The target is a tetracyclin repressor-like C-terminal domain-containing protein from Eubacteriales.

Target sequence: MFANYIKLAKSSMEVIEKGIEEGINSIEKIIVQGITEGIFFTGSPYQEAKAVYLATRVFIHPNSFEDPDRKQNIKSVVNLLIKGLKNSNK

Starting antibody Fv, with the heavy (H:) and light (L:) chains each numbered sequentially: VH: QVQLQQSGAELMKPGASVKISCKATGYTFTDYAMAWVKQRPGHGLEWIGEIHIKFDRTNYNEKFKGKATFTADTSSNTAYMQLSSLTSEDSAVYYCARYDPDEQYMDYWGQGTTLTVSS VL: DIQMTQTTSSLSASLGDRVTISCRASQDIHKHLNWYQQKPDGTVKLLIYYTNNLYSGVPSRFSGSGSGTDYSLTISNLEQEDIATYFCQQFLSEPLTFGGGTKLEIK

This is the structural model for those sequences.
Amino acid sequence: MFANYIKLAKSSMEVIEKGIEEGINSIEKIIVQGITEGIFFTGSPYQEAKAVYLATRVFIHPNSFEDPDRKQNIKSVVNLLIKGLKNSNK
Amino acid sequence: QVQLQQSGAELMKPGASVKISCKATGYTFTDYAMAWVKQRPGHGLEWIGEIHIKFDRTNYNEKFKGKATFTADTSSNTAYMQLSSLTSEDSAVYYCARYDPDEQYMDYWGQGTTLTVSS
Amino acid sequence: DIQMTQTTSSLSASLGDRVTISCRASQDIHKHLNWYQQKPDGTVKLLIYYTNNLYSGVPSRFSGSGSGTDYSLTISNLEQEDIATYFCQQFLSEPLTFGGGTKLEIK
């Protein structure tokens, strides 16, 4: 029982980690598509995708749905991230 | 059939400039970027940078900023790399390669252009 | 910068052999790795992209694997035309960097 619980916990953690990586790769494809369309400029699409994930993960947390400013905060964060991806400085 | 045809070998003096051409056929030139790669014996392959043809946007490895300049002529489907202030360290084989910015790989390469810089 | 290391600079094998060429990154590159073949005449071709995807027209005896910092290219049933130098290349971040190459020779 105890050994089987540890094995199941490890397997569940591995699935969660893979899911996060797949989510970051999905964001990466969006950024790469934007580069292909001349909208975005970055030499590190994966690193920028990870930054987008980290900056936005708070909005999927259940507690965020109780914030009356949630919709506006999402817009503000997304706008800042888009501006960063469009910025060709350096 | 995608093909990249580079200009011929160059023998240059230190301090000069050279312009290497890369003519593309067999695909829509503006749909891809063109990458440039340097190969010296003992130093392997070095990515110099790329030009995104449709947007005329260049992206350089920091090591080659000021040394290399990329341009492209969409009327002739030809990409160019100019190397300035040549030194013996610039003696190498230089490749152009079609860069797919969506897939992030260099799938077709030119035949290479040998540059020799000697006193 | 991300350094790519191919510890084996030269490798000899016999026709029909299975050969594995190793490549190590200085940090986790999250499978952002391509493999290229350079023939003795200087001709360069893409073989494998994004760790394990076979590029169109490349023989199925070529395969790639790896994760994290450790990657490999495998050639099954080695053929004469496989005499070449093989380079790994990371595309996680700029500057794009290549391994030093592994020259494959037939004994």
């Amino acid at each position: 029982m105890f050994a089987n619980y540890i094995k199941l916990a490890k397997s569940s953690m591995e699935v969660i980690e893979k899911g996060i990586e797949e989510g970051i790769n999905s964001i990466e494809k969006i950024i790469v598509q934007g580069i292909t369309e001349g909208i975005f400029f970055t030499g590190s699409p994966y690193q920028e995708a990870k930054a987008v994930y980290l900056a936005t993960r708070v909005f999927i947390h259940p507690n965020s749905f109780e914030d009356p400013d949630r919709k506006q905060n999402i817009k503000s964060v997304v706008n800042l991230l888009i501006k960063g991806l469009k910025n060709s400085n350096k | 059939q995608v093909q990249l045809q580079q200009s011929g070998a160059e023998l240059m003096k230190p301090g000069a400039s050279v312009k290497i051409s890369c003519k593309a056929t067999g695909y829509t030139f503006t749909d891809y970027a063109m990458a440039w790669v340097k190969q010296r014996p003992g130093h392997g392959l070095e990515w110099i940078g790329e030009i995104h043809i449709k947007f005329d946007r260049t992206n350089y490895n920091e090591k080659f900023k000021g040394k290399a300049t990329f341009t492209a002529d969409t009327s002739s489907n030809t990409a160019y790399m100019q190397l300035s202030s040549l030194t013996s360290e610039d003696s190498a084989v230089y490749y152009c390669a079609r860069y797919d910015p969506d897939e992030q790989y260099m799938d077709y390469w030119g035949q290479g252009t040998t540059l020799t810089v000697s006193s | 910068d991300i350094q790519m290391t191919q510890t084996t600079s030269s490798l000899s094998a016999s026709l029909g052999d299975r050969v594995t060429i190793s490549c190590r990154a200085s940090q986790d590159i999250h499978k952002h790795l391509n493999w290229y073949q350079q023939k003795p005449d200087g001709t360069v071709k893409l073989l494998i992209y994004y760790t394990n995807n076979l590029y169109s027209g490349v023989p199925s005896r070529f395969s790639g694997s790896g994760s994290g910092t450790d990657y490999s290219l495998t050639i099954s049933n080695l053929e004469q035309e496989d005499i070449a130098t093989y380079f790994c290349q990371q595309f996680l971040s700029e500057p794009l960097t290549f391994g030093g190459g592994t020259k494959l020779e037939i004994k």

Every structure here, and every gain, loss or tie in binding, is a computed estimate rather than a measurement.

The first variant is H:F55->S + L:S93->H + L:E94->L. In CDR-H2, H:F55 rests against T36, E37 and G38 of the target, whose residues carry no prefix. In CDR-L3, L:S93 grazes G43 and S44, while L:E94 shares a backbone hydrogen bond with G43. Computed binding goes down sharply, and the model finds no reliable pose. Losing the aromatic ring is a plausible cause, but the three mutations cannot be separated.

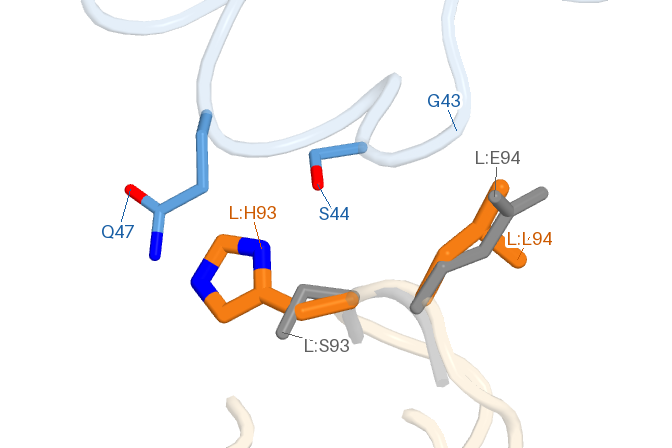
L:S93->H and L:E94->L laid onto the parent's pose near G43, S44 and Q47, with old side chains gray, new ones orange and target residues blue. Here and below, any dashes link polar atoms that lie close in one sampled model; the text goes by what most predictions agree on, which may be fewer bonds.

H:D102->L replaces a CDR-H3 aspartate that only brushes V32, Q33 and T36. The variant is a better predicted binder and becomes the parent sequence. The leucine settles against V32 and T36, and L:L92 gains a backbone hydrogen bond to S44. A nonpolar side chain probably suits the methyl groups on this helix better than a charge that prefers water.

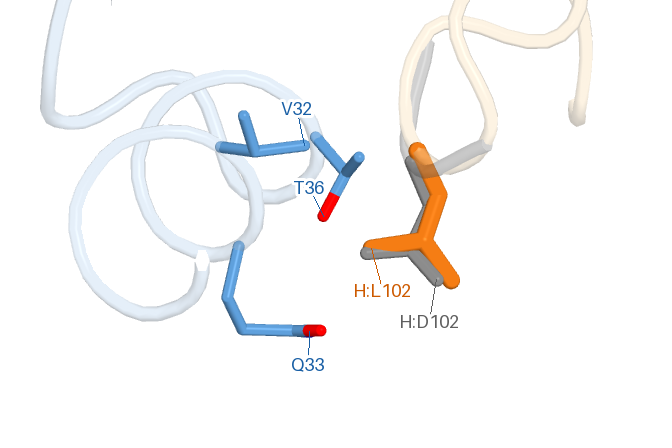
H:D102->L beside target residues V32, Q33 and T36.

L:L92->F changes a CDR-L3 leucine that lies against Y46 and makes that bond to S44. Computed binding holds steady, so the parent stays. The phenylalanine keeps both contacts and reaches Q47, but H:L102 slips off V32, which may cancel the gain.

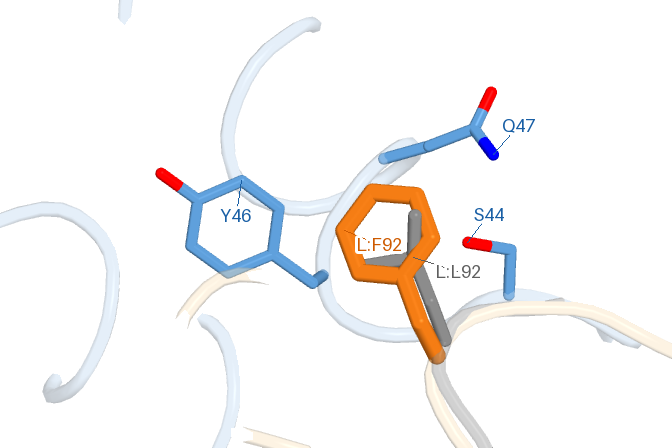
L:L92->F with target residues S44, Y46 and Q47.

Next is H:P101->N + H:L102->Y + L:H32->S. H:P101 touches T36, and H:L102 covers V32 and T36. In CDR-L1, L:H32 hydrogen-bonds to E28 and sits against Y46. This is a much poorer predicted binder, with no dependable pose. Serine is probably too short to do the histidine's job, though the heavy-chain mutations could also be responsible.

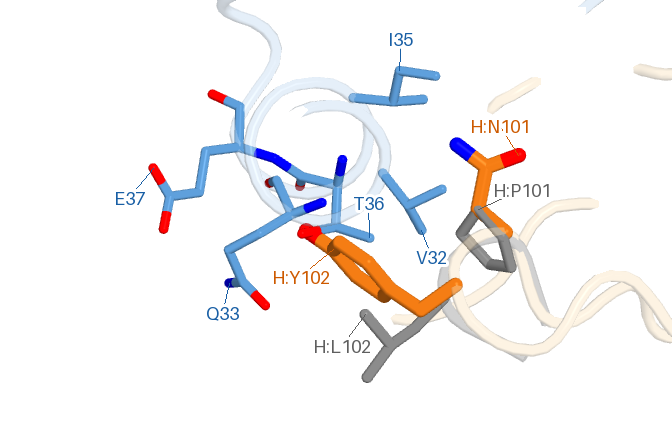
H:L102->Y and H:P101->N laid onto the parent's pose near V32, Q33, I35, T36 and E37.

H:R57->T + H:N59->Y + L:E94->S alters two CDR-H2 residues, the arginine resting on F41 and an asparagine with no lasting target contact, along with the glutamate at G43. Predicted binding is about the same, and the parent is kept. The threonine still meets F41, and the tyrosine reaches T42 and G43. L:S94 makes a backbone hydrogen bond to S44, while the bonds from L:94 to G43 and from L:L92 to S44 disappear. This target loop seems to accept several arrangements about equally.

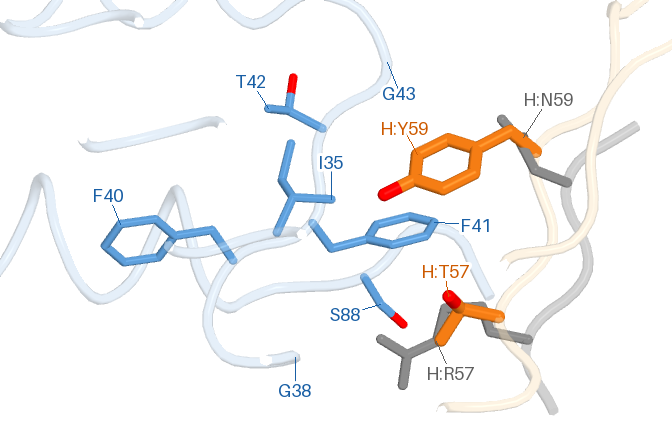
H:R57->T and H:N59->Y near target residues I35, G38, F40, F41, T42, G43 and S88.

In H:Q104->F + L:H30->V + L:H32->M, the CDR-H3 glutamine has only glancing contact with E28, V32 and P45. Both CDR-L1 histidines lie against Y46, with L:H30 hydrogen-bonded to it and L:H32 to E28. Computed binding goes down steeply, and no convincing pose emerges. Neither valine nor methionine can reproduce those bonds, a likely cost, although the phenylalanine may add to it.

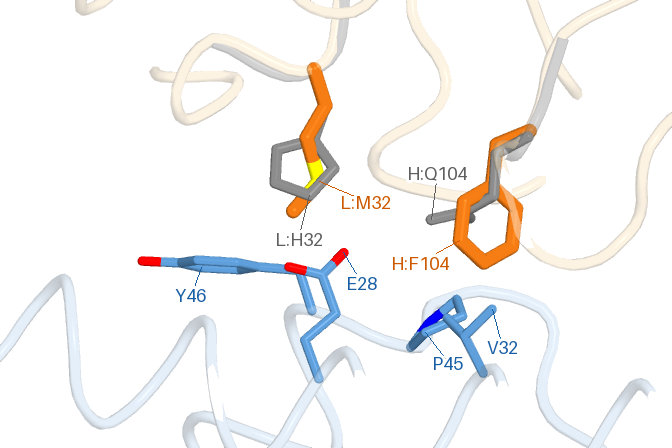
H:Q104->F and L:H32->M laid onto the parent's pose near E28, V32, P45 and Y46.

H:Q104->E changes only the glutamine near E28, V32 and P45. The result is a far poorer predicted binder that the model cannot place with confidence. Glutamate has nearly the same shape as glutamine, so repulsion from the negatively charged E28 is the likely explanation.

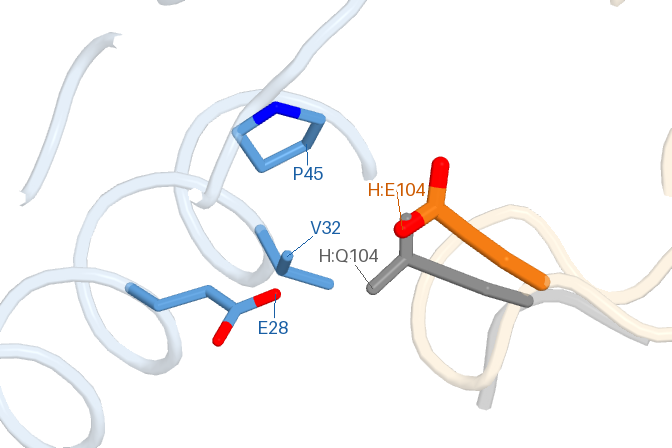
H:Q104->E laid onto the parent's pose near E28, V32 and P45.

H:Q104->T puts a short, uncharged side chain at the same lightly touching position. Computed binding goes down, though less drastically. The threonine makes no sustained target contact, H:F55 loses T36, and H:L102 loses V32. Length appears to matter here as well as charge.

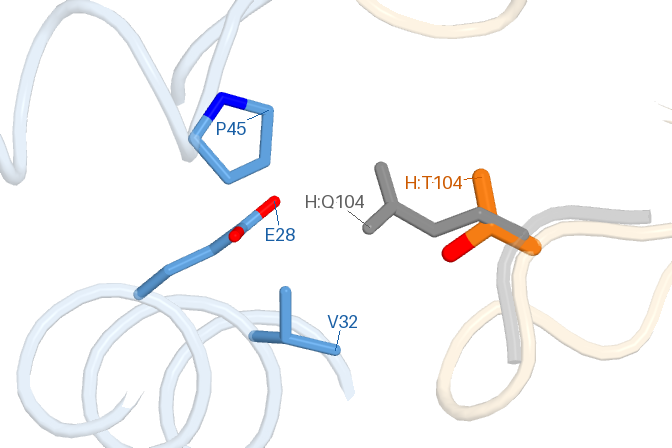
H:Q104->T with target residues E28, V32 and P45.

L:S93->R lengthens the serine that skims G43 and S44. Predicted binding is essentially unchanged, and the mutation is not kept. The arginine lies along S44 and Q47 but forms no salt bridge, and the added contact seems to be worth little.

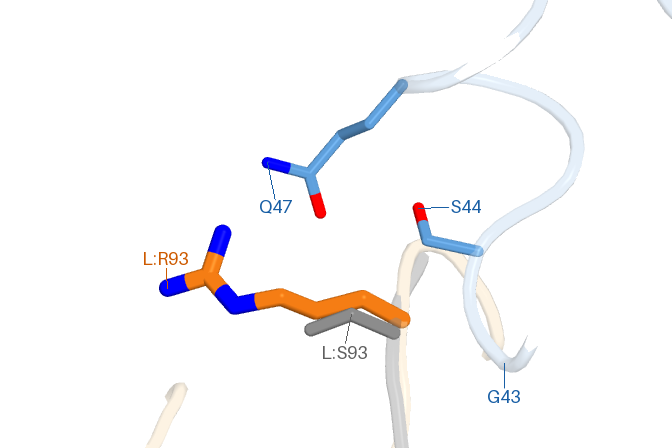
L:S93->R with target residues G43, S44 and Q47.

L:E94->P replaces the glutamate whose backbone bonds to G43. Computed binding stays level, leaving the parent in place. Proline, which has no backbone NH, sits against G43 and S44 without that bond. L:L92 also loses its bond to S44, while L:H30 picks up contact with E21. These backbone bonds are apparently replaceable.

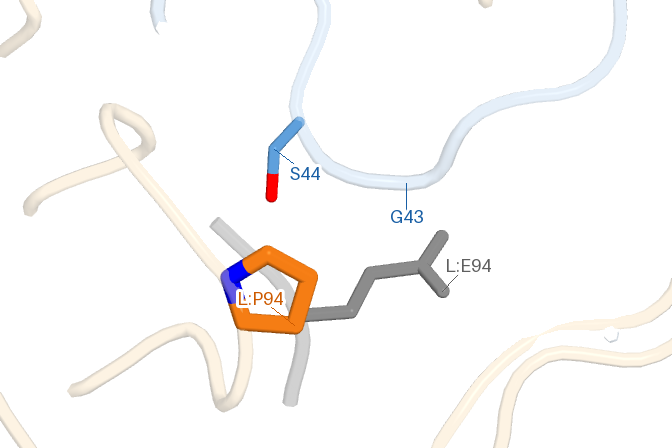
L:E94->P with target residues G43 and S44.

L:H30->I swaps out the histidine that touches and hydrogen-bonds to Y46. Computed binding goes down heavily, with no trustworthy pose. This single mutation suggests that the site needs a polar ring rather than nonpolar bulk, and that L:H30->V could have been enough to sink the earlier triple variant.

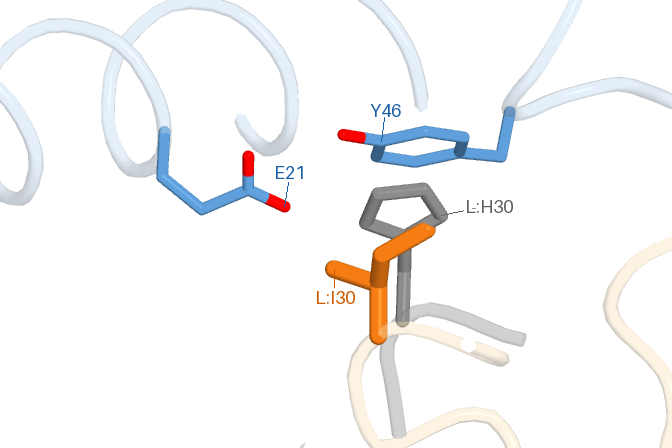
L:H30->I with target residues E21 and Y46.

H:Q104->R returns to the glutamine at the edge of E28, V32 and P45. Computed binding goes up, and this becomes the parent sequence. The arginine forms a salt bridge with E28 and leans on V32. That fits the other substitutions here: glutamate probably repels E28, threonine falls short, and arginine offers both reach and the opposite charge.

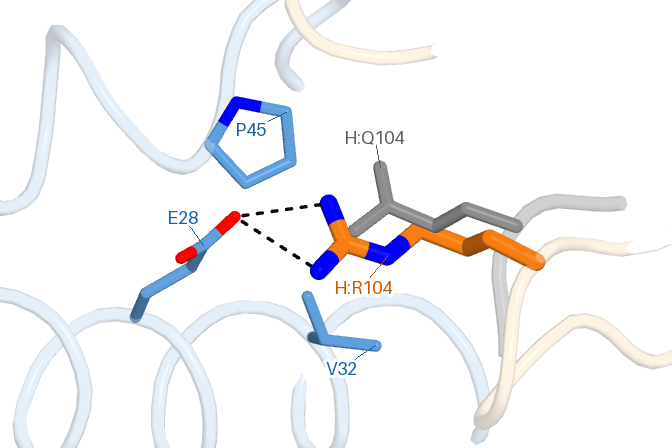
H:Q104->R with target residues E28, V32 and P45.

H:L102->Y + L:H32->Y + L:S93->W introduces three large aromatics. In the current parent, H:L102 touches T36, L:H32 bonds to E28 beside Y46, and L:S93 rests on S44. The variant is a much poorer predicted binder. Yet H:Y102 covers V32, Q33 and T36, L:Y32 hydrogen-bonds to N25 and E28, and L:W93 meets Q47. Meanwhile, H:R104 loses V32 and L:E94 loses its bond to G43. Crowding is possible, but the contacts alone do not explain so large a drop.

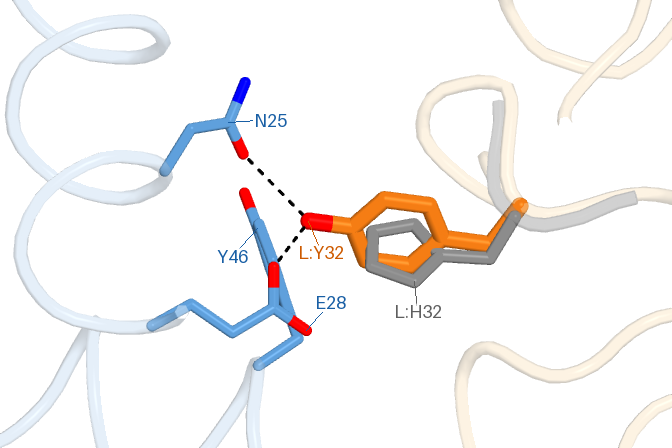
L:H32->Y with target residues N25, E28 and Y46.

H:P101->A + H:L102->Q + L:L92->P changes two residues on T36 and the leucine that touches Y46 and bonds to S44. Computed binding goes down by a wide margin. The glutamine spans V32, Q33 and T36, but the alanine and the new proline hardly reach the target, and L:H30 loses a hydrogen bond it makes to E21 in the parent. Thinner packing on T36 and Y46 may be the cause, though no mutation is isolated.

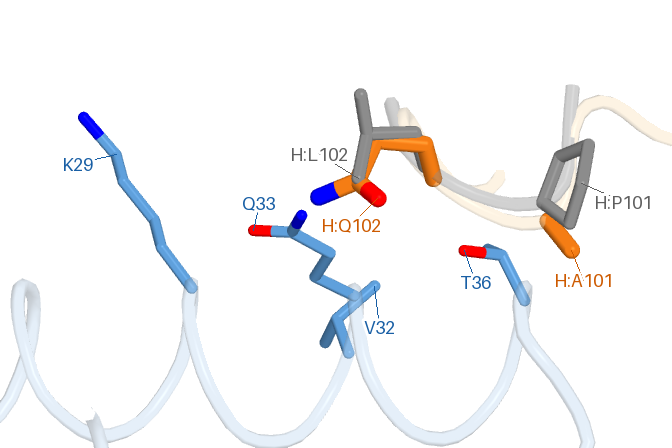
H:L102->Q and H:P101->A near target residues K29, V32, Q33 and T36.

H:P101->T + L:L92->F + L:E94->Q again changes the proline on T36 and the leucine on Y46, along with the glutamate bonded to G43. This is a better predicted binder and takes over as the parent sequence. H:T101 hydrogen-bonds to T36, which H:F55 and H:L102 no longer touch. L:F92 covers Y46 and Q47 without the bond to S44, and L:Q94 keeps the bond to G43. The new hydrogen bond may help, as may removing a negative charge, but the credit belongs to the set: L:L92->F alone was neutral in an earlier parent.

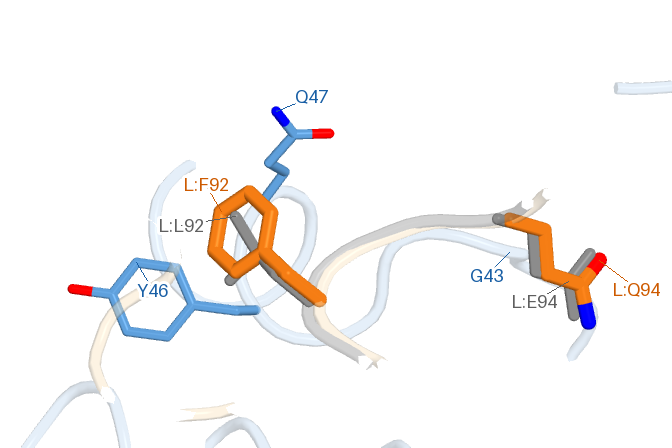
L:L92->F and L:E94->Q with target residues G43, Y46 and Q47.

L:F92->T shrinks the side chain covering Y46 and Q47. Computed binding goes down, so the phenylalanine stays. The threonine only skims G43 through Y46, and L:H30 loses its bond to E21, although H:L102 regains T36. Taken with the leucine and proline variants, this suggests that L:92 needs a sizeable nonpolar side chain to reach Y46.

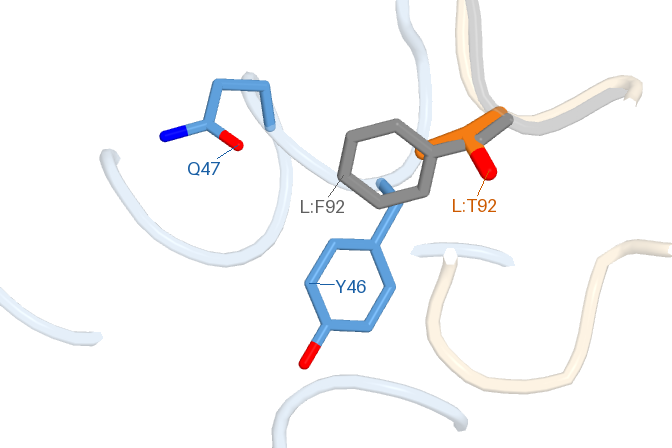
L:F92->T with target residues Y46 and Q47.

The best design overall carries H:P101->T + H:D102->L + H:Q104->R + L:L92->F + L:E94->Q. It is a far better predicted binder than the starting antibody, with moderate confidence in its modelled interface.

Final sequence: VH: QVQLQQSGAELMKPGASVKISCKATGYTFTDYAMAWVKQRPGHGLEWIGEIHIKFDRTNYNEKFKGKATFTADTSSNTAYMQLSSLTSEDSAVYYCARYDTLERYMDYWGQGTTLTVSS VL: DIQMTQTTSSLSASLGDRVTISCRASQDIHKHLNWYQQKPDGTVKLLIYYTNNLYSGVPSRFSGSGSGTDYSLTISNLEQEDIATYFCQQFFSQPLTFGGGTKLEIK

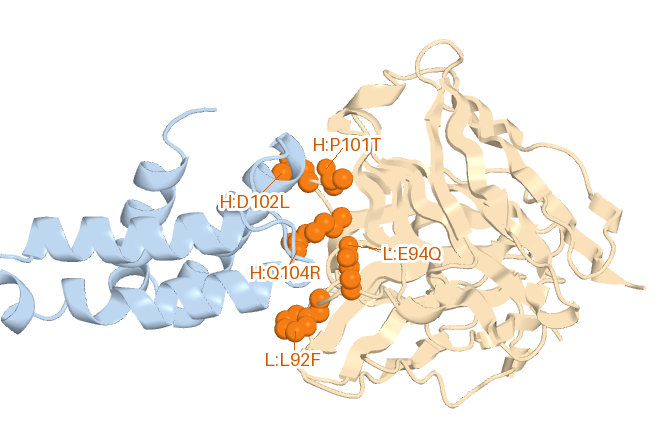
The whole final complex, with the target pale blue, the binder pale orange and side chains that differ from the start as orange spheres.

The predictions favor a binder that engages both E28 and Y46. E28 wants a long, positive side chain at H:104, ideally arginine, and also hydrogen-bonds with L:H32. Y46 is met by L:H32, L:H30 and a leucine or phenylalanine at L:92. Both histidines look worth keeping, with firmer evidence for L:H30, since L:H32 is only ever changed in combination.

Along the helix face of V32, Q33 and T36, the models prefer leucine to aspartate at H:102, though it ends up resting on Q33, and they accommodate a hydrogen-bonding threonine at H:101. H:F55 covers E37 and G38, but its importance is not tested alone. Positions H:57, H:59, L:93 and L:94, which face the target's F41 to S44 loop, appear more tolerant, and added contact there does not by itself raise predicted binding.

The changes to avoid are an acidic or short residue at H:104, an aliphatic replacement for L:H30 and a small side chain at L:92. Adding several bulky aromatics at once also fares poorly in the predictions, even when they touch more of the target.